The target is translation initiation factor IF-3 from Gammaproteobacteria.

Target sequence: MFTTHNNLRQQRQRRRRPPQAPVNKYVKAQTLTVIDDNGEKLGVYSKDDALKIAEEKGLDLLQITFEKEPCVAKILDYGKHKFDQKKKQSAAKKHQKKIEQKEIKMRPNIDTGDINTKLNKIVGFIEKNANVKISVTFRGRELGNTSFGKTLLDSIIKETEDIASVLVEPKFENRTYSALLAPKKVK

Starting minibinder: HSDGSHSSSFRFFRERLSLRVLIILAKERLAQAIENGGSDGEIERLERKIESYAEQLERIEEEENQ

Predicted complex (target, then binder):
């Protein structure tokens, strides 16, 4: 059991397992837009500087977006984050049956007019205190180039962070890259 | 008291978000067009589109501050 936590070679050999969220030394991006534990944007930092900031606060650094640098990262207590993430996932499944959760589906090569419509719907649902699942579904030849669809979802997460928080982090399953956003409280 | 000054504040937020997402996506499409040997016309169109979005974003920020 203990060897799996410290054995990176075994982790590479077990590619079927989904990777852990990049936390601290596992953060992949070299430049990060850092959001502190109060939700305030600190600015753009190198990985090493962002790690130092998190260490000085006695907290962890979690990378939220992945495709384009500077990636969004958040300073938080990762143990608490994992616990809260599990609670939100359980509640989100139940709320998905309860109509307060909306889903917006997009294709990776969505055109300008259609994306404006989808973005307006996303913001509108967040305004009405609905959770919003954003799904980018890849079909056929689109599976050969997932970076555009991942950039699409990651950019939406980045640009809505003032009004929404990530309830379920982005994940790629069943040809779909999806995340769940929840409204933030107005301050 | 112009029509939509209060609804315009929220409209400005949506337009800024849309433009910022569109800029990111246009930059991704531009990078792919360059890598895949896309036509000069396609590359120029994407570059002009990015500039147009950036100009629109600046105008929205100016209008919101008035």
């Amino acid at each position: 059991m203990f060897t799996t936590h410290n054995n990176l070679r075994q982790q590479r050999q077990r590619r079927r397992r989904p990777p852990q969220a990049p936390v601290n030394k596992y953060v992949k991006a070299q430049t990060l837009t850092v959001i502190d534990d109060n939700g305030e944007k600190l600015g753009v930092y190198s990985k090493d500087d962002a790690l130092k900031i998190a260490e000085e606060k006695g907290l962890d650094l979690l990378q939220i977006t992945f495709e384009k640098e500077p990636c969004v990262a958040k300073i938080l207590d990762y143990g608490k984050h994992k616990f809260d993430q599990k609670k939100k996932q359980s509640a989100a499944k139940k709320h998905q049956k309860k109509i307060e959760q909306k889903e917006i589906k997009m294709r990776p090569n969505i055109d300008t007019g259609d994306i404006n419509t989808k973005l307006n719907k996303i913001v509108g649902f967040i305004e009405k205190n609905a959770n919003v699942k954003i799904s980018v579904t890849f079909r056929g030849r689109e599976l050969g180039n997932t970076s555009f669809g991942k950039t699409l979802l990651d950019s939406i997460i980045k640009e809505t962070e003032d009004i929404a928080s990530v309830l379920v982090e982005p994940k790629f399953e069943n040809r779909t890259y999806s995340a769940l956003l929840a409204p933030k409280k107005v301050k | 008291h112009s029509d939509g000054s209060h609804s315009s504040s929220f409209r400005f937020f949506r337009e800024r978000l849309s433009l910022r997402v569109l800029i990111i996506l246009a930059k991704e499409r531009l990078a792919q067009a360059i890598e895949n040997g896309g036509s000069d016309g396609e590359i120029e169109r994407l570059e002009r589109k990015i500039e147009s979005y950036a100009e629109q974003l600046e105008r929205i920020e100016e209008e919101e501050n008035q």

All structures and effects on binding described here were computed by a predictive model, and none was measured.

## Round 1: F10W, F13Y, L22T, L25W

In our computational screen, F10W, F13Y, L22T and L25W, all in the binder's first helix, were together predicted to weaken binding. W10 added a contact with target I163, Y13 hydrogen-bonded to target D162 and the E159 backbone, and T22 kept the leucine's partners. W25, however, traded target F148 and T151 for I110 and T112. That trade may have outweighed the gains, though no edit was isolated. The starting design remained the running best.

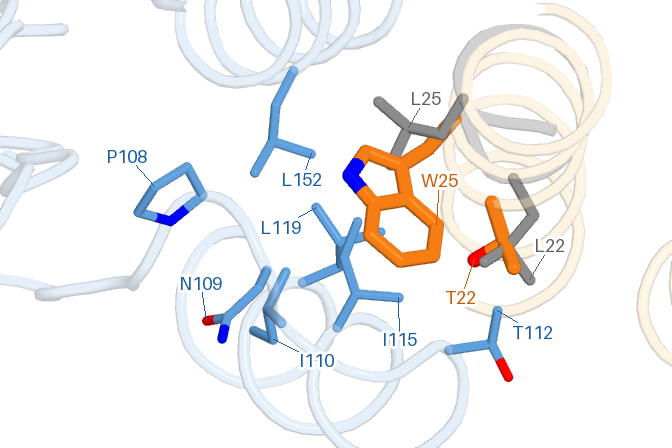
L25W and L22T near target I110, T112, I115 and L152, with old side chains in gray, new ones in orange and target residues in blue. Only one of the repeated predictions is pictured each time, with dashes for its possible hydrogen bonds; the text counts only contacts that most of the models share.

## Round 2: S9R

Under S9R, the predicted affinity hardly moved. Neither serine nor arginine at this first-helix position held a contact with the target, so the added charge apparently had no partner. Binder S18 gained a hydrogen bond to target N116, without evident benefit. The edit was not kept.

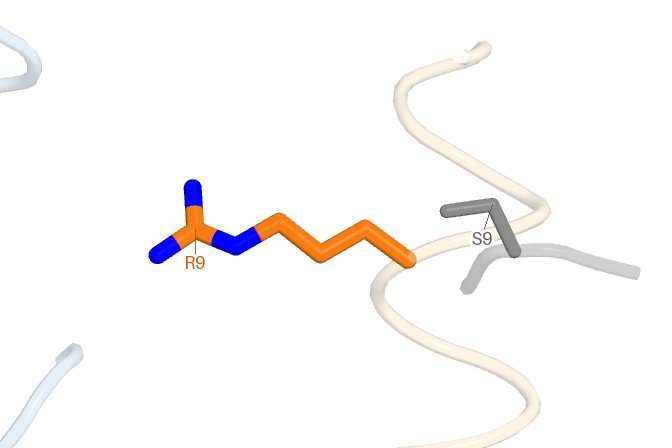
S9R, with no target residue close enough to be drawn.

## Round 3: E51A

The modelled consequence of E51A was preserved binding. This position in the binder's second helix had no lasting contact with the target before or after, which probably explains why its charge was dispensable. The running best was unchanged.

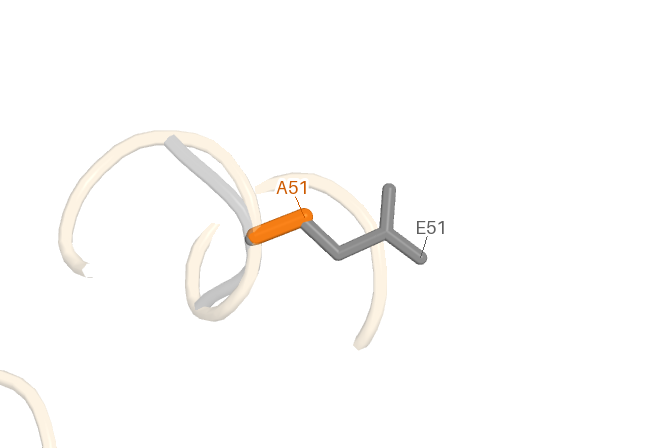
E51A, with no target residue near enough to appear.

## Round 4: F10M

F10M probably improved binding, according to the model. The phenylalanine had rested against target V123 and E127, whereas methionine met only E127, and the bond from binder S18 to target N116 appeared again. A flexible chain may suit this spot better than a rigid ring, but the contacts alone did not explain the gain. This variant became the running best.

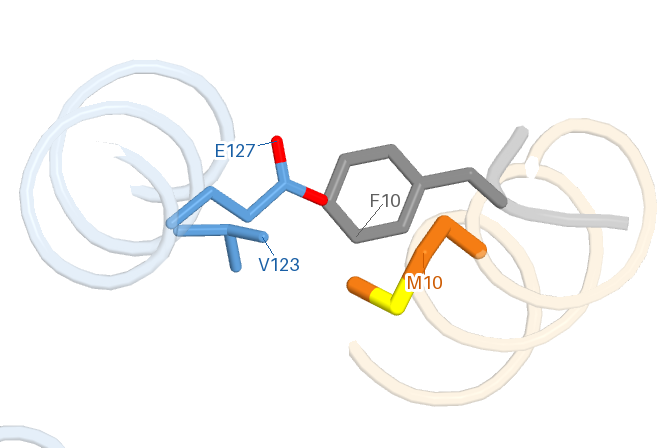
F10M beside target V123 and E127.

## Round 5: F13H, R14Q, E28K, R29K

In the screen, F13H, R14Q, E28K and R29K were predicted to weaken binding greatly. The model could not place this binder reliably, leaving only the old contacts as clues. Binder F13 had lain against target V123 and I163, R14 had formed a salt bridge with target E127, and E28 and R29 had hydrogen-bonded to target S147 and the I110 backbone. Disturbing both ends of the interface at once may have been too much. None of the edits was kept.

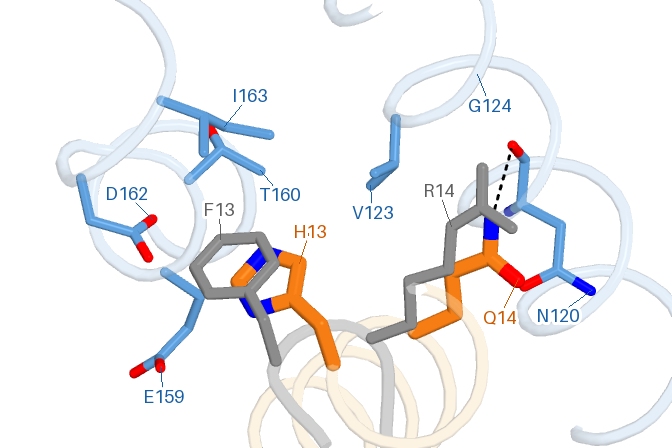
R14Q and F13H near target N120, V123, E159 and I163.

## Round 6: M10I, F13W, L22F, Q32M

Under M10I, F13W, L22F and Q32M, the predicted affinity fell steeply. I10 only grazed target E127, and M32, lacking glutamine's amide, lost the hydrogen bond to target N145. W13 and F22 found no new partners despite their greater bulk. Weaker end contacts or crowding could each have contributed, and the set was discarded.

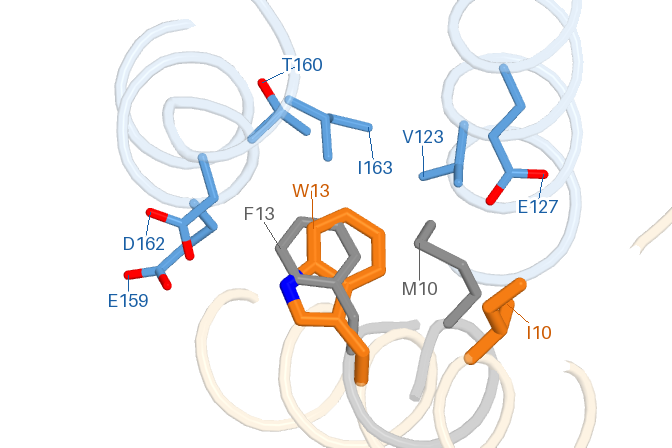
F13W and M10I near target V123, E127 and I163.

## Round 7: R20Y, E28M, R29V, K49T

The computed consequence of R20Y, E28M, R29V and K49T was much weaker binding. Y20 still touched target E159 but could not form a salt bridge. M28 and V29 stayed against target F148 while losing the hydrogen bonds to S147 and the I110 backbone. Position 49, in the binder's second helix, made no stable contact either way. Nonpolar packing apparently did not make up for the lost polar bonds, and the running best stood.

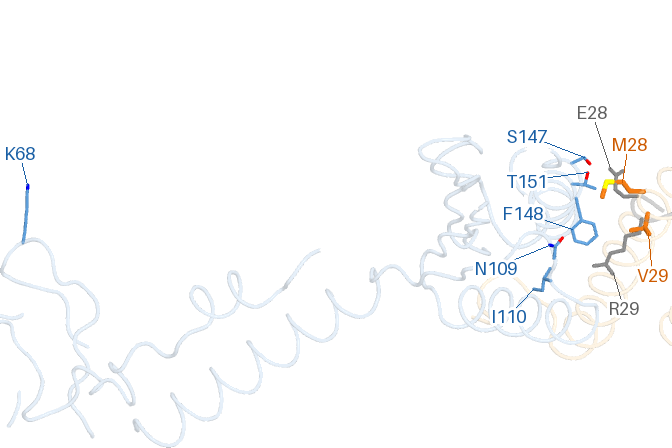
E28M and R29V near target I110, S147, F148 and T151.

## Round 8: S18F, R20Y, L22N, L25R

S18F, R20Y, L22N and L25R probably impaired binding severely, and the model found no trustworthy arrangement for the complex. Binder L22 had covered target T112 and I115, while L25 had sat against F148, T151 and L152. Putting an amide and a charge on this largely hydrophobic surface was a plausible cause, although the edits also removed polar links to target N116 and E159. All were dropped.

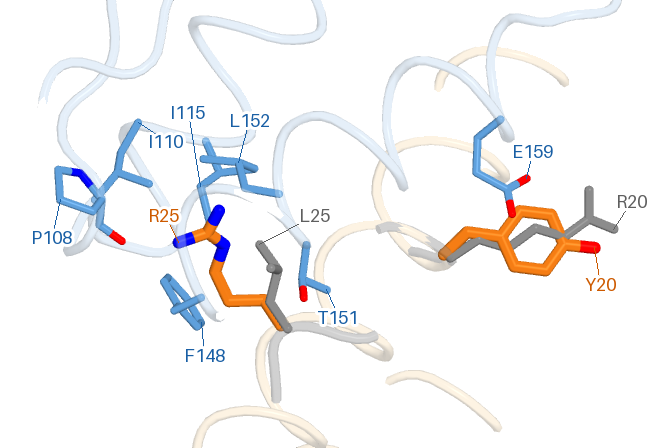
L25R and R20Y near target F148, T151, L152 and E159, with the variant laid onto the earlier design's pose.

## Round 9: R29I

In the screen, R29I was predicted to weaken binding. Isoleucine preserved the contact with target F148 but lost the hydrogen bond to the target's I110 backbone. This single edit suggested that arginine's long chain and polar tip offered something that a short, branched hydrocarbon could not. R29 was retained.

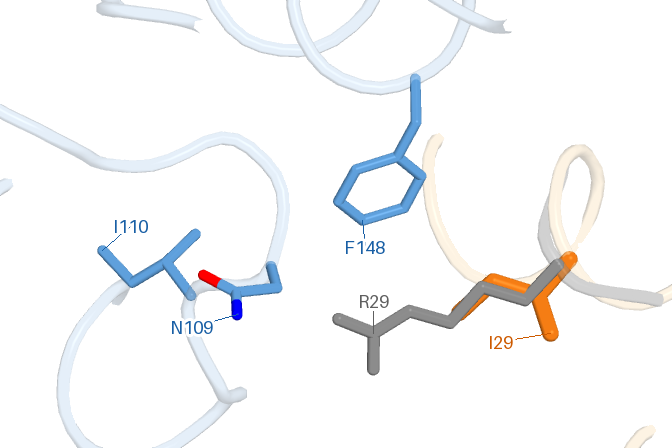
R29I beside target N109, I110 and F148.

## Round 10: H6Y, S9R, R20K, Y53F

Under H6Y, S9R, R20K and Y53F, the predicted affinity rose. Y6 brushed target E127, R9 again had no partner, and F53, in the second helix, lost the tyrosine's faint contact with target T112. K20 stayed against target E159 without arginine's salt bridge, so that bridge was evidently not essential. These contacts did not account for the gain, and no single edit could be credited. All four entered the running best.

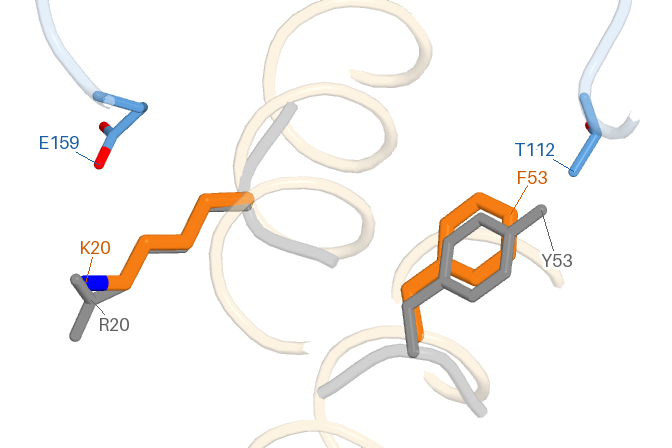
R20K and Y53F with target E159 and T112.

## Round 11: M10Q, K20E, E28M, Q32R

The predicted consequence of M10Q, K20E, E28M and Q32R was far weaker binding, with the binder's placement left uncertain. K20E put a negative charge where lysine had met target E159, inviting repulsion. The edits at 28 and 32 replaced hydrogen-bond partners of target S147 and N145, and Q10 replaced the methionine beside E127. Any of these could have mattered, and none was carried forward.

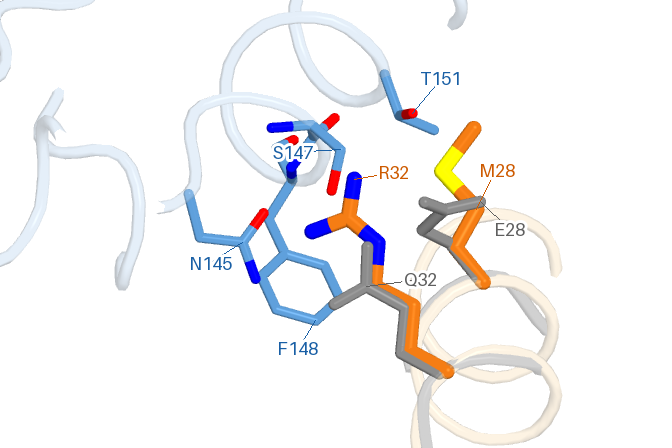
Q32R and E28M near target N145, S147, F148 and T151, with the variant laid onto the earlier design's pose.

## Round 12: F13Q

F13Q probably impaired binding greatly, judging by the prediction. Phenylalanine had pressed against target I163, which glutamine scarcely reached. A new contact between binder R14 and target N120 did not compensate. The polar amide seemed a poor substitute for a ring beside this hydrophobic loop residue, so F13 stayed.

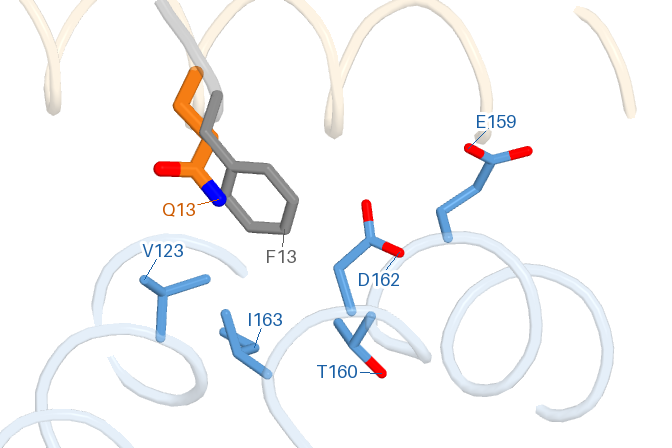
F13Q near target V123, E159, D162 and I163.

## Round 13: Y6H, S18D, E28N, R29L

In the screen, Y6H, S18D, E28N and R29L were predicted to weaken binding sharply, and no dependable bound structure emerged. Binder S18 and E28 had hydrogen-bonded to target N116 and S147, while Y6 had only skimmed E127. R29 had leaned on target F148, by now without its backbone hydrogen bond. Shortening both residues beside F148 may have loosened that end, though the effects could not be separated. The running best was unchanged.

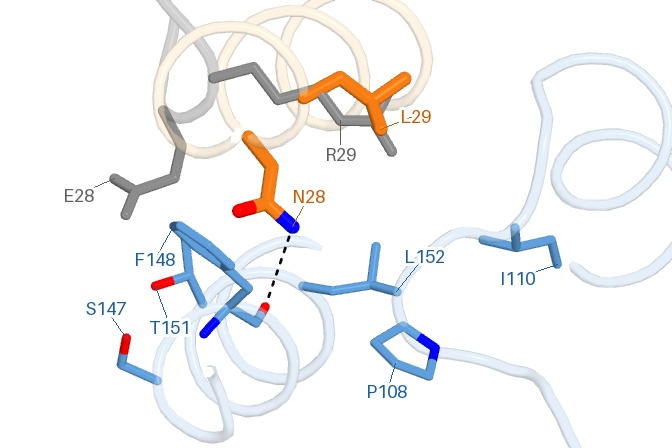
E28N and R29L near target I110, S147, F148 and T151.

## Round 14: F13L

Under F13L, the modelled affinity dropped a long way. Leucine still touched target I163, but farther along the helix, binder V21 lost target I156 and E159, and binder E28 lost target T151. Hydrophobicity alone was therefore insufficient, and phenylalanine's shape may have helped seat the whole helix. The edit was rejected.

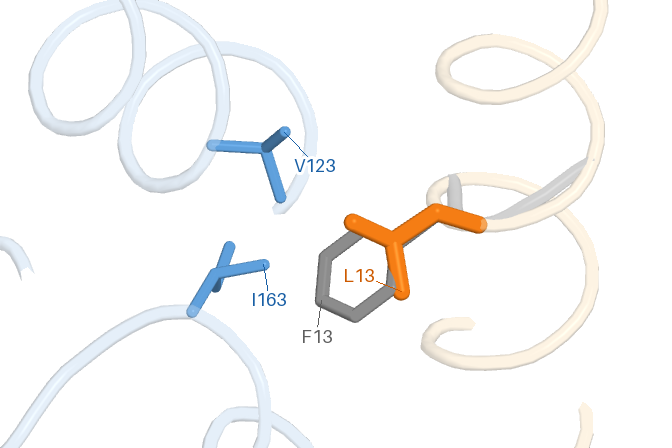
F13L beside target V123 and I163, with the old binder laid onto the new pose.

## Round 15: S18W

The computed consequence of S18W was essentially unchanged binding. Serine had hydrogen-bonded to target N116. Tryptophan instead bonded to the target's T112 backbone and spread across T112, I115, N116 and L119. The site had room for a large ring, but more contact brought no predicted advantage, and S18 remained.

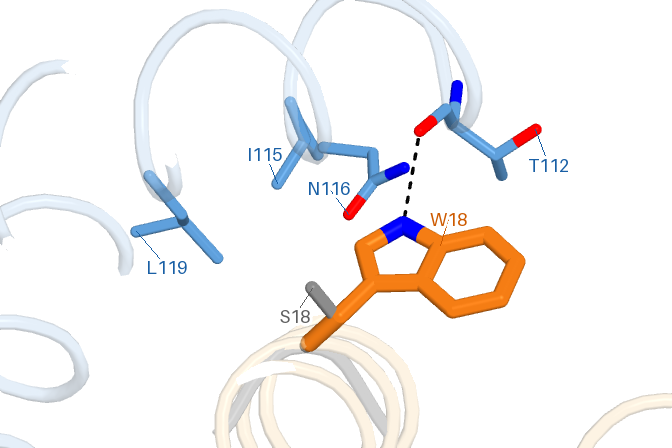
S18W against target T112, I115, N116 and L119.

## Round 16: I24T

I24T probably improved binding, by the model's estimate. Both side chains lay against target S155, and no new hydrogen bond appeared, so the contacts left the gain unexplained. Threonine keeps isoleucine's branching while being smaller and more polar, which may suit a position facing a serine. The edit joined the running best.

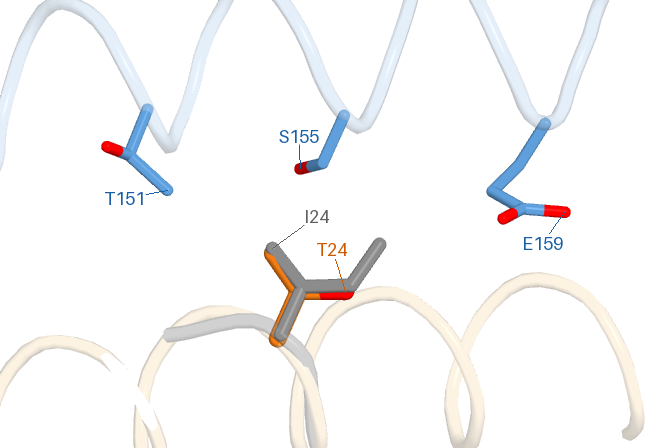
I24T near target T151, S155 and E159.

## Round 17: R14N

In the screen, R14N was predicted to weaken binding. Asparagine kept the contact with target V123 and hydrogen-bonded to N120, but gave up the salt bridge with E127. Binder F13, V21 and Q32 also gained contacts, yet these apparently could not replace the charge pair. R14 was retained.

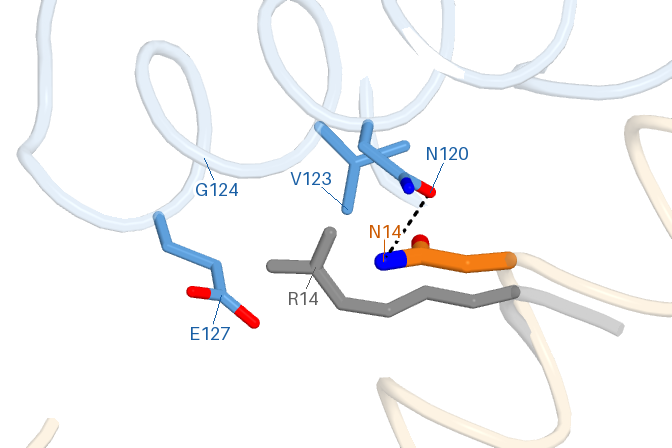
R14N near target N120, V123, G124 and E127.

## The final design and the target's preferences

The best design overall came from round 16. It carried H6Y, S9R, F10M, R20K, I24T and Y53F, and was predicted to bind far better than the start, with a confidently modelled interface.

Final sequence: HSDGSYSSRMRFFRERLSLKVLITLAKERLAQAIENGGSDGEIERLERKIESFAEQLERIEEEENQ

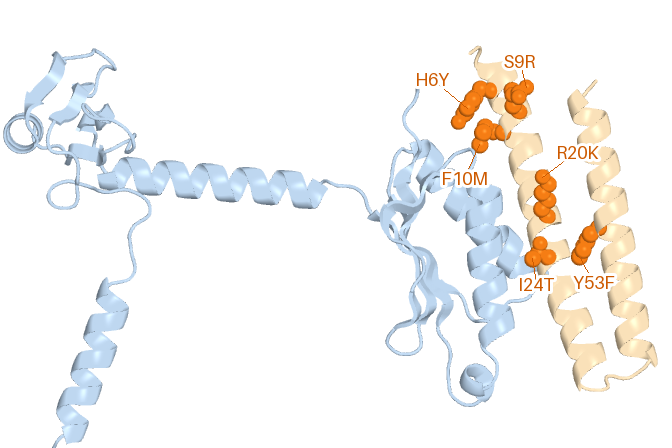
The final complex, with the target in pale blue, the binder in pale orange and side chains that differ from the start as orange spheres.

The predictions favor a single binding helix with a hydrophobic middle. Binder L17 and V21 met target L119 and its neighbors, L22 met T112 and I115, and L25 met F148, T151 and L152. The support here was indirect, since L17 and V21 were never edited and the other two changed only in groups.

Single edits gave firmer guidance. The predictions favor phenylalanine at binder position 13 against target I163, arginine at 14 for the salt bridge with E127, and arginine at 29 beside F148. They also prefer methionine to phenylalanine at 10 and threonine to isoleucine at 24. Position 18 accepted serine or tryptophan, and the edits tried alone at 9 and 51 mattered little.

More tentatively, they favor lysine at binder position 20 beside target E159, and E28 and Q32 as hydrogen-bond partners for target S147 and N145. They argue against replacing F13, shortening either interface arginine, placing an acid opposite E159 or putting polar groups at 22 and 25. Extra contacts alone were no reliable sign of stronger predicted binding.